Engineer: The target is a BLUF domain protein from Hymenobacter.

Target sequence: MHHLIYLSTPSHALTDAELGELLRSARARNAELNVTGMLFYGPGHFLQLLEGDELTLAALYEHIGQDARHHSLVKLADKAVVGRSFGDWAMAFRPLDPELFRYVHGYQPLEDVNLVNTGLSHADVMLLELLRTHLLGPQAD

Starting binder: MSKKKRKRMKKFLKVLGEFFQFIAYIFGLNGNEGKYKDMSKEERERYLRLFKEYEKVEEEFDKDQQ

Predicted starting complex, target first:
């Protein structure tokens, strides 16, 4: 089991419709690849954690790096892990109209993600919480 | 907590802070502009050094939390 964490920059601010399509297409692809994890989207940033087979994640990361919807990818973790921390692949963000996502599988409000109870290491939780709080949220405590 | 574990925790927090500060410099805070589009060769080398150091101290820190 392996996990990969990266940060990147969207090529533009995504609409609710674009976020919904990204959620559906990525969730389907990752299910086929037996990849679990979470994609966080905030103003000007993507933060993603991917879990799966090491070679699968390496190939997926290379493919993701060629996606024109984002750029400036930077790895923040790339390591073996003892097991999966996520049951499926999900996406966390703040839509303009949350009602569009009320019944959509794989959506979570960005603030509702509980990283402590996932089984992630203490170091990984601390890194992800710093990034979620300071890079993905509005400018406020 | 032993003195050894406390020393490793302090080192981890320092290195995490440095790594996060560099990431924030490159990407900006809360959607603010940063330098993320065109990292210089020096910035990429700094990233690689910080990331390698972070991975090392992270592993040691997590072993202490078992």
């Amino acid at each position: 089991m392996h996990h990969l964490i990266y940060l990147s920059t969207p090529s533009h601010a995504l609409t609710d419709a674009e976020l919904g399509e990204l959620l559906r297409s990525a969730r389907a692809r990752n299910a086929e690849l037996n990849v679990t994890g979470m994609l966080f989207y905030g103003p000007g940033h993507f933060l993603q954690l991917l879990e799966g087979d090491e070679l699968t994640l390496a190939a997926l990361y290379e493919h993701i790096g060629q996606d024109a919807r984002h750029h400036s990818l930077v790895k923040l973790a790339d390591k073996a892990v003892v097991g999966r921390s996520f049951g499926d692949w999900a996406m966390a963000f703040r839509p303009l109209d949350p009602e569009l996502f009320r019944y959509v599988h794989g959506y979570q409000p960005l603030e509702d993600v509980n990283l402590v109870n996932t089984g992630l290491s203490h170091a990984d939780v601390m890194l992800l919480e710093l990034l979620r709080t300071h890079l993905l949220g509005p400018q406020a405590d | 907590m032993s003195k050894k574990k406390r020393k490793r925790m302090k080192k981890f927090l320092k290195v995490l802070g440095e790594f996060f500060q560099f990431i924030a410099y490159i990407f900006g805070l809360n959607g603010n502009e940063g330098k993320y589009k065109d990292m210089s060769k020096e910035e990429r080398e700094r990233y690689l050094r910080l990331f390698k150091e972070y991975e090392k101290v992270e592993e040691e820190f997590d072993k202490d939390q078992q």

Analyst: All structures and binding outcomes here are computed; none is measured.

Engineer: Does the variant with N30H and Y54L enhance the binder's association with the target?

Analyst: No, predicted binding drops sharply. In the starting design, the binder's loop residue N30 rests against target Q139, and Y54, on the second helix, against target L127. The variant has no reliable pose, so its new contacts are unknown. Leucine may reach L127 less well than a large ring, but either replacement could be responsible.

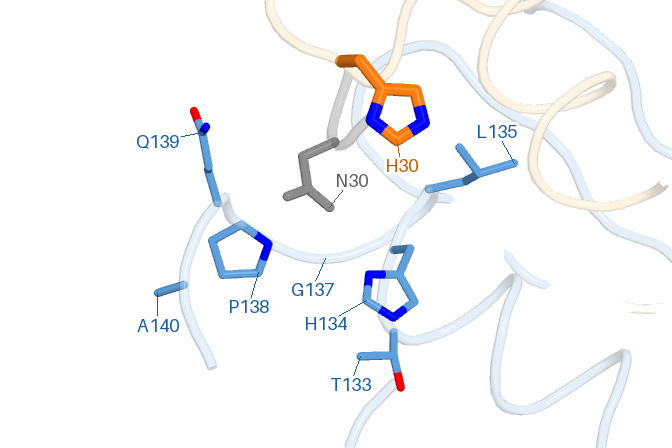
N30H overlaid on the earlier pose near target H134 and Q139, with the old side chain gray, the new one orange and target residues blue. In every panel, a dashed line is a polar contact in that particular model; the text follows the consensus of the predictions, so the two can differ.

Engineer: Is combining F12E, F19M, A24L and Y36I deleterious to binding?

Analyst: Yes, severely so in the prediction. On the binder's first helix, F12 covers target A123 and M126, F19 meets target L76, and A24 grazes target L135. Y36, in the loop, lies against target S72. No dependable pose emerges. Three aromatic rings go at once, and a charge at position 12 plausibly suits that nonpolar patch poorly.

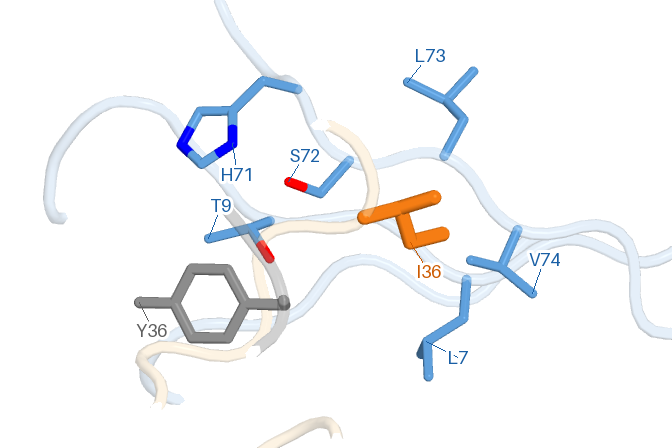
Y36I overlaid on the earlier pose, beside target S72, L73 and V74.

Engineer: Does binding get worse or better with F12V, L29F, F51M and F61E?

Analyst: Much worse, the model predicts, with no settled placement. Binder F12 and the second helix's F61 share target A123 and M126, F51 sits on target L76 and A77, and loop residue L29 meets target H134. Shrinking F12 while making F61 charged probably strips nonpolar cover from their shared patch, though the other replacements may contribute.

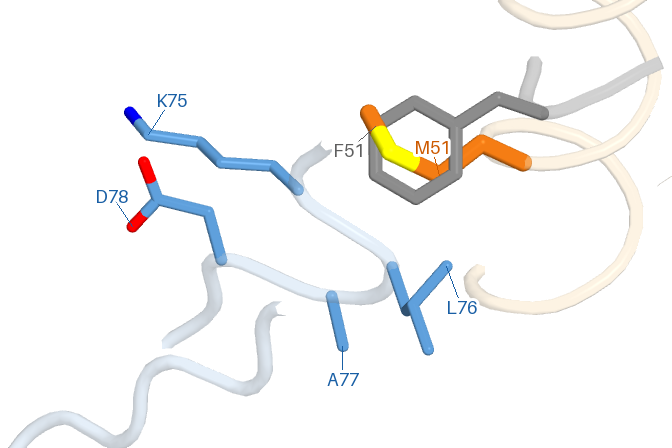
F51M beside target L76, A77 and D78.

Engineer: Do F19W, G31M, Y54V and Q65H weaken or strengthen the association?

Analyst: They are predicted to weaken it greatly. Binder F19 and Y54 contact target L76 and L127 respectively, loop residue G31 skims target P43 and H45, and Q65, near the binder's end, leans on target H122. Tryptophan could crowd its site and valine could leave a gap, but without a trustworthy pose these are guesses.

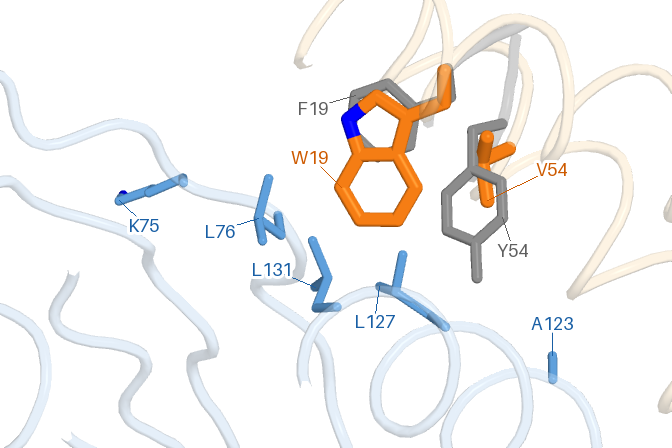
F19W and Y54V overlaid on the earlier pose, near target L76, A123 and L127.

Engineer: What is the binding consequence of K5Q, Y36W, E55Q and E58A?

Analyst: Improvement, as predicted. Binder W36 keeps the tyrosine's contact with target S72 and adds V74. On the second helix, E58A gives up a salt bridge to target K79 but removes a negative charge near target D124, leaving alanine just brushing A123. Q55 stays at the edge, by target D78 and now K79, while position 5, on the first helix, makes no lasting contact either way.

Elsewhere, binder F19 gains target L127, and binder D62 adds a hydrogen bond to the backbone of target H122. Broader packing and less repulsion may both help, though no replacement is isolated. This variant becomes the running best.

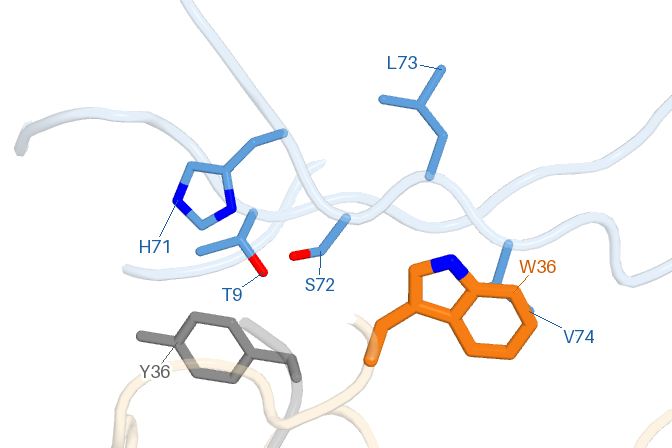
Y36W beside target S72, L73 and V74.

Engineer: Does adding K37D and A58G enhance binding?

Analyst: No, it greatly reduces predicted binding. The contacts don't explain why: binder loop position 37 still grazes target H71 and S72, and position 58 still grazes target A123. Glycine's flexibility may destabilize the second helix.

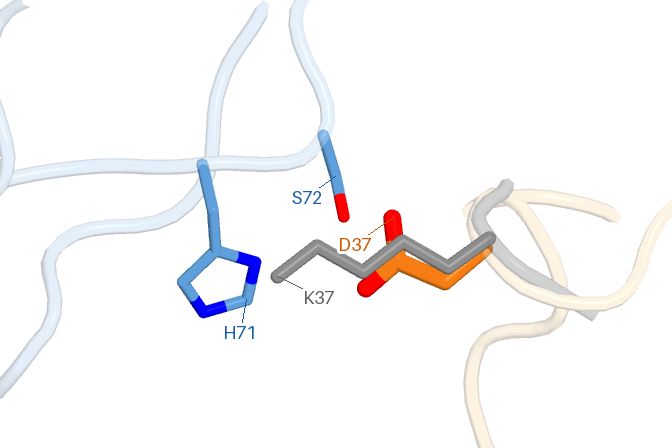
K37D beside target H71 and S72.

Engineer: Is the variant with L16W and F27M deleterious?

Analyst: Yes, binding is predicted to suffer. Both sit on the binder's first helix. L16 spans target M126, L127 and L130, whereas tryptophan misses L127, as binder F19 now does too. M27 keeps F27's contacts with target L7, S8 and V74, adds S72, and trades packing on H45 for a hydrogen bond from its own backbone. Binder L29 and W36 pick up target L7 and L73 respectively, but that apparently fails to offset the lost packing.

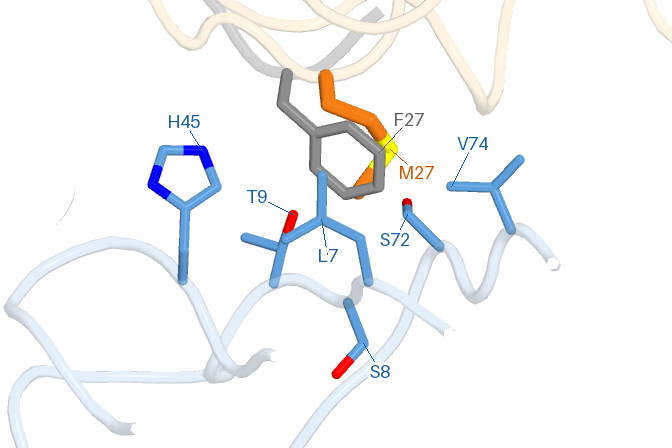
F27M among target L7, S8, H45, S72 and V74.

Engineer: Is binding worse or better with Q5K, W36Y, K37A and D62E?

Analyst: Worse, most likely, by the prediction. Binder position 5 remains out of contact. Y36 keeps target S72 and V74 and adds a hydrogen bond to L73's backbone, while A37 loses the lysine's faint contacts. On the second helix, E62 retains the bonds to the backbone of target H122 and A123, but exchanges aspartate's bond to S121 for one to H122. Binder F19 also loses target L127. The longer acid may fit less neatly, though the changes are too mixed to single it out.

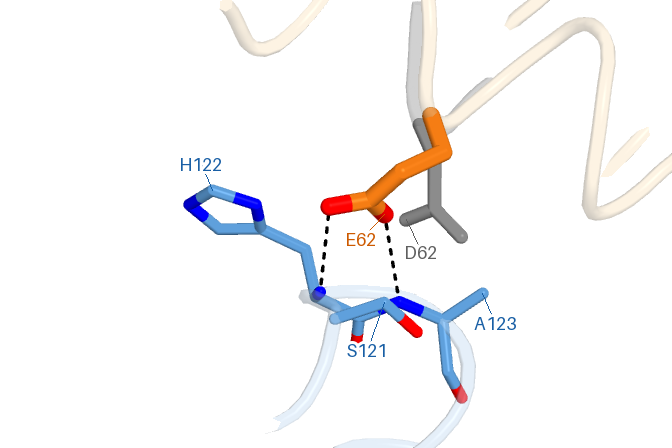
D62E beside target S121, H122 and A123.

Engineer: Do F20L, Y54F, Q55M and Q65R weaken or strengthen the association?

Analyst: They weaken it considerably in the model, leaving no credible pose. Binder F20, on the first helix, spans target L130, L131 and H134, a surface leucine might cover less fully. Y54 loses its hydroxyl beside target L127, and the glutamines by target D78 and H122 go too, so the cause is unresolved.

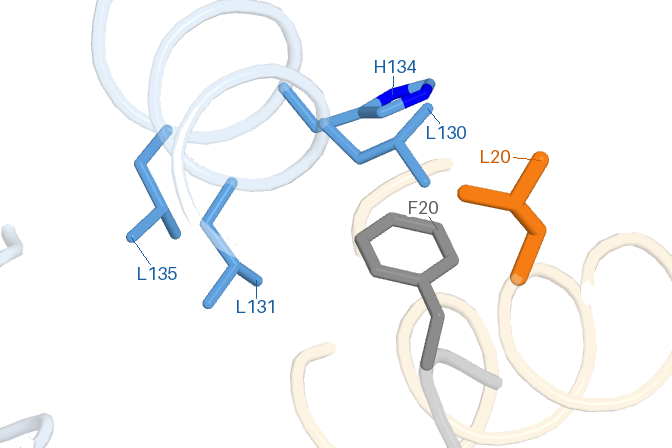
F20L near target L130, L131, H134 and L135.

Engineer: Give me a verdict on the effect of I23V, F27W, K37R and Q65F.

Analyst: Decline, and a steep predicted one. On the binder's first helix, V23 keeps isoleucine's contact with target L76, but W27 loses target S8 and H45 while gaining S72 and a hydrogen bond to its backbone. R37 settles against target H71, and F65 trades packing on target H122 for a backbone hydrogen bond. Binder L16 and F19 lose target M126 and L127 respectively, suggesting that the larger ring may unseat the helix.

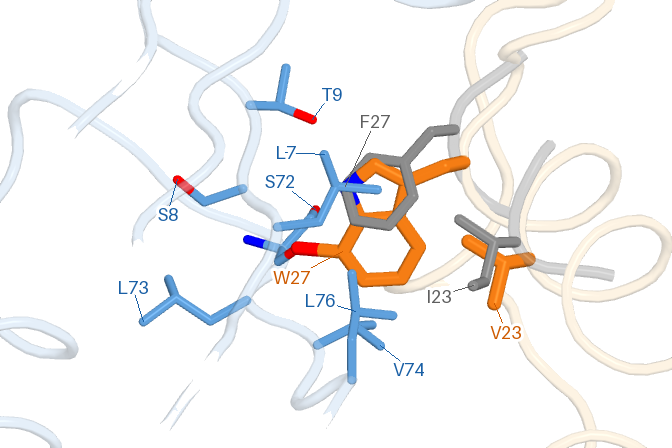
F27W and I23V near target L7, S8, S72, V74 and L76.

Engineer: Does the variant with L16E, F19Y, F20Y and A58I enhance binding?

Analyst: No, computed binding falls heavily, and the pose is uncertain. Binder L16, F19 and F20 normally cover a greasy surface including target L76, M126, L127, L130 and L131. Burying a charge and hydroxyls there would probably cost their interactions with water. Isoleucine also adds bulk where A58 skims target A123.

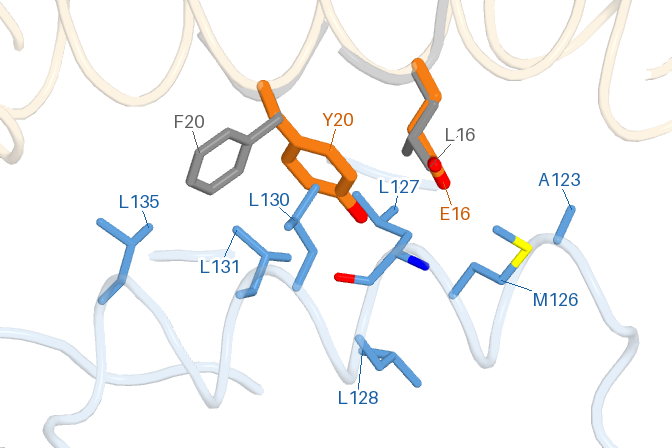
F20Y and L16E overlaid on the earlier pose, near target M126, L127, L130 and L131.

Engineer: Are F12N and Q55R deleterious together?

Analyst: Yes, strongly, according to the prediction, which finds no convincing pose. Asparagine is a small, polar substitute for binder F12's ring on target A123 and M126. Arginine at 55 might meet either attraction from target D78 or repulsion from K79. Every variant lacking F12 so far fares badly, although none changes it alone.

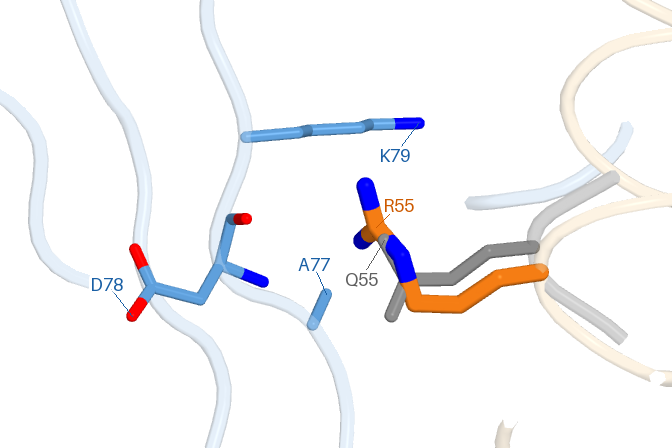
Q55R near target A77, D78 and K79.

Engineer: Does binding get worse or better with L16H and F19I?

Analyst: Far worse, in the model. Binder H16 keeps only target L130, losing M126 and L127, and I19 loses the phenylalanine's hold on target L76 and L127. Binder I23 gains target L131 and Q55 bonds to target L76's backbone, but these seem poor compensation. This surface appears to need both nonpolar character and sufficient reach.

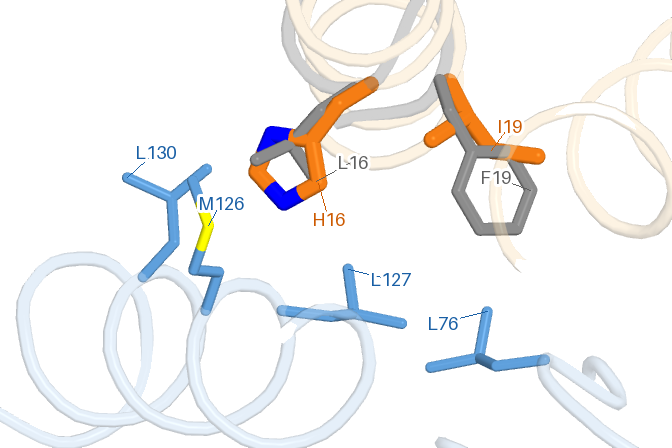
L16H and F19I near target L76, M126, L127 and L130.

Engineer: Do K37E and R44K weaken or strengthen the association?

Analyst: They strengthen it, as modelled. Where binder K37 only skims target H71 and S72, glutamate hydrogen-bonds to both the side chain and backbone of S72. Binder W36 adds a bond to S72 through its own backbone. Position 44, on the second helix, has no stable contact before or after, so K37E is the likelier contributor, though it is not isolated. The earlier aspartate makes no such bonds, perhaps because it is shorter. This variant is now the running best.

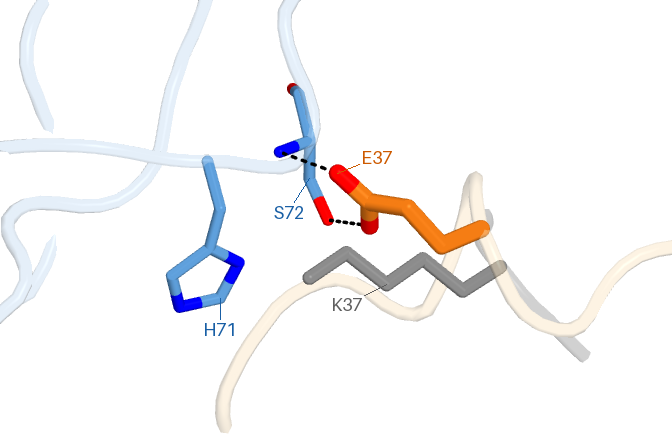
K37E beside target H71 and S72.

Engineer: What do F51I and A58P do to binding?

Analyst: Decline, a large one in the prediction, with no reliable placement. Isoleucine replaces the broad ring of binder F51 on target L76 and A77. Proline, at the light contact with target A123, cannot donate a backbone hydrogen bond and may kink the second helix. Either could explain it.

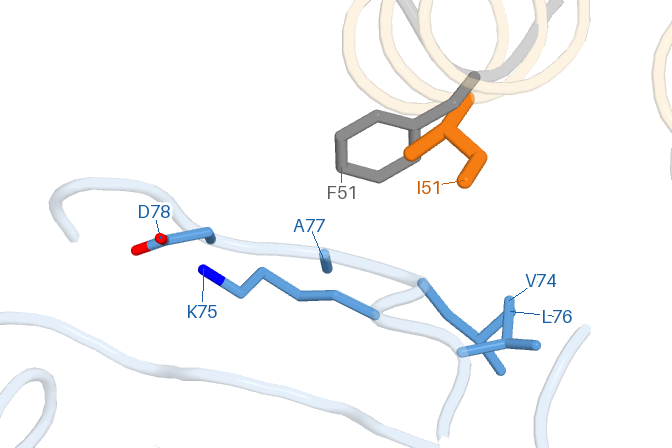
F51I near target K75, L76 and A77.

Engineer: Does the variant with Y47D and D62A enhance binding?

Analyst: No, expected binding is much reduced and the pose is unresolved. On the binder's second helix, Y47 lies on target V74 and hydrogen-bonds to K75's backbone, while D62 bonds to target S121 and the backbone of H122 and A123. Aspartate probably cannot match tyrosine's reach, and alanine's side chain cannot hydrogen-bond, so both anchors are likely lost.

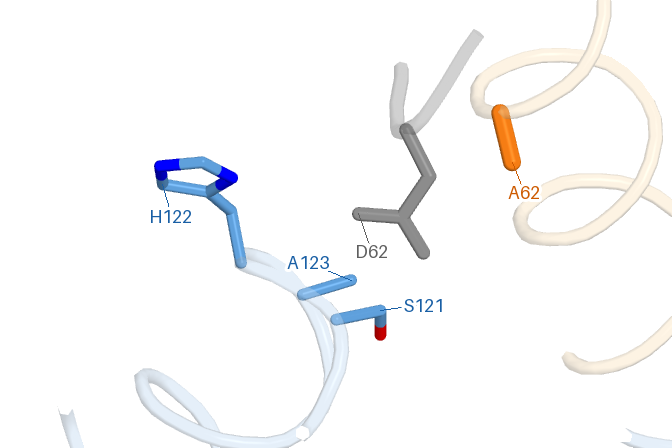
D62A overlaid on the earlier pose, beside target S121, H122 and A123.

Engineer: Which design is best overall?

Analyst: The one carrying K5Q, Y36W, K37E, R44K, E55Q and E58A. It is predicted to bind far better than the start, with a confidently modelled interface.

Final binder: MSKKQRKRMKKFLKVLGEFFQFIAYIFGLNGNEGKWEDMSKEEKERYLRLFKEYQKVAEEFDKDQQ

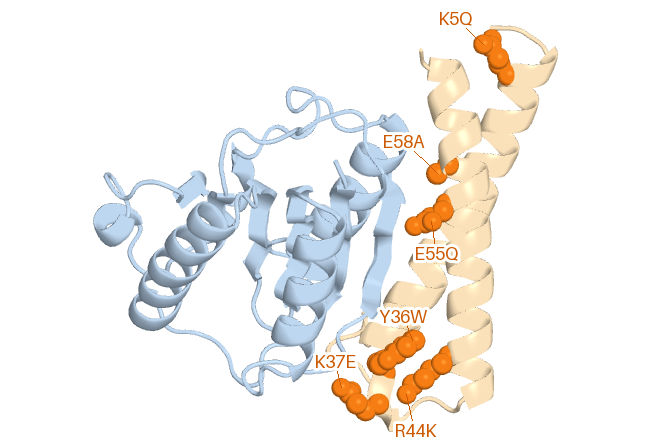
The whole final complex, with the target pale blue, the binder pale orange and side chains that differ from the start as orange spheres.

Engineer: What does this target want from a binder?

Analyst: The predictions favor a broad nonpolar face. Binder F12, L16, F19, F20 and I23, joined by F51, Y54 and F61, cover target L76 and the helix from A123 to H134. Phenylalanine at 27 fits against target L7, S8, H45 and V74.

Around that face, they favor hydrogen-bonding partners of suitable length: binder W36 and E37 at target S72, Y47 at target K75's backbone, and D62 at target S121 through A123. Neutral Q55 and small A58 appear to suit the edge near target D78 and D124.

Since replacements always come in groups, single-position preferences remain inferences. The predictions argue against charged or polar replacements in the nonpolar face, shrinking its aromatic rings, tryptophan at 16, 19 or 27, and glycine or proline at 58.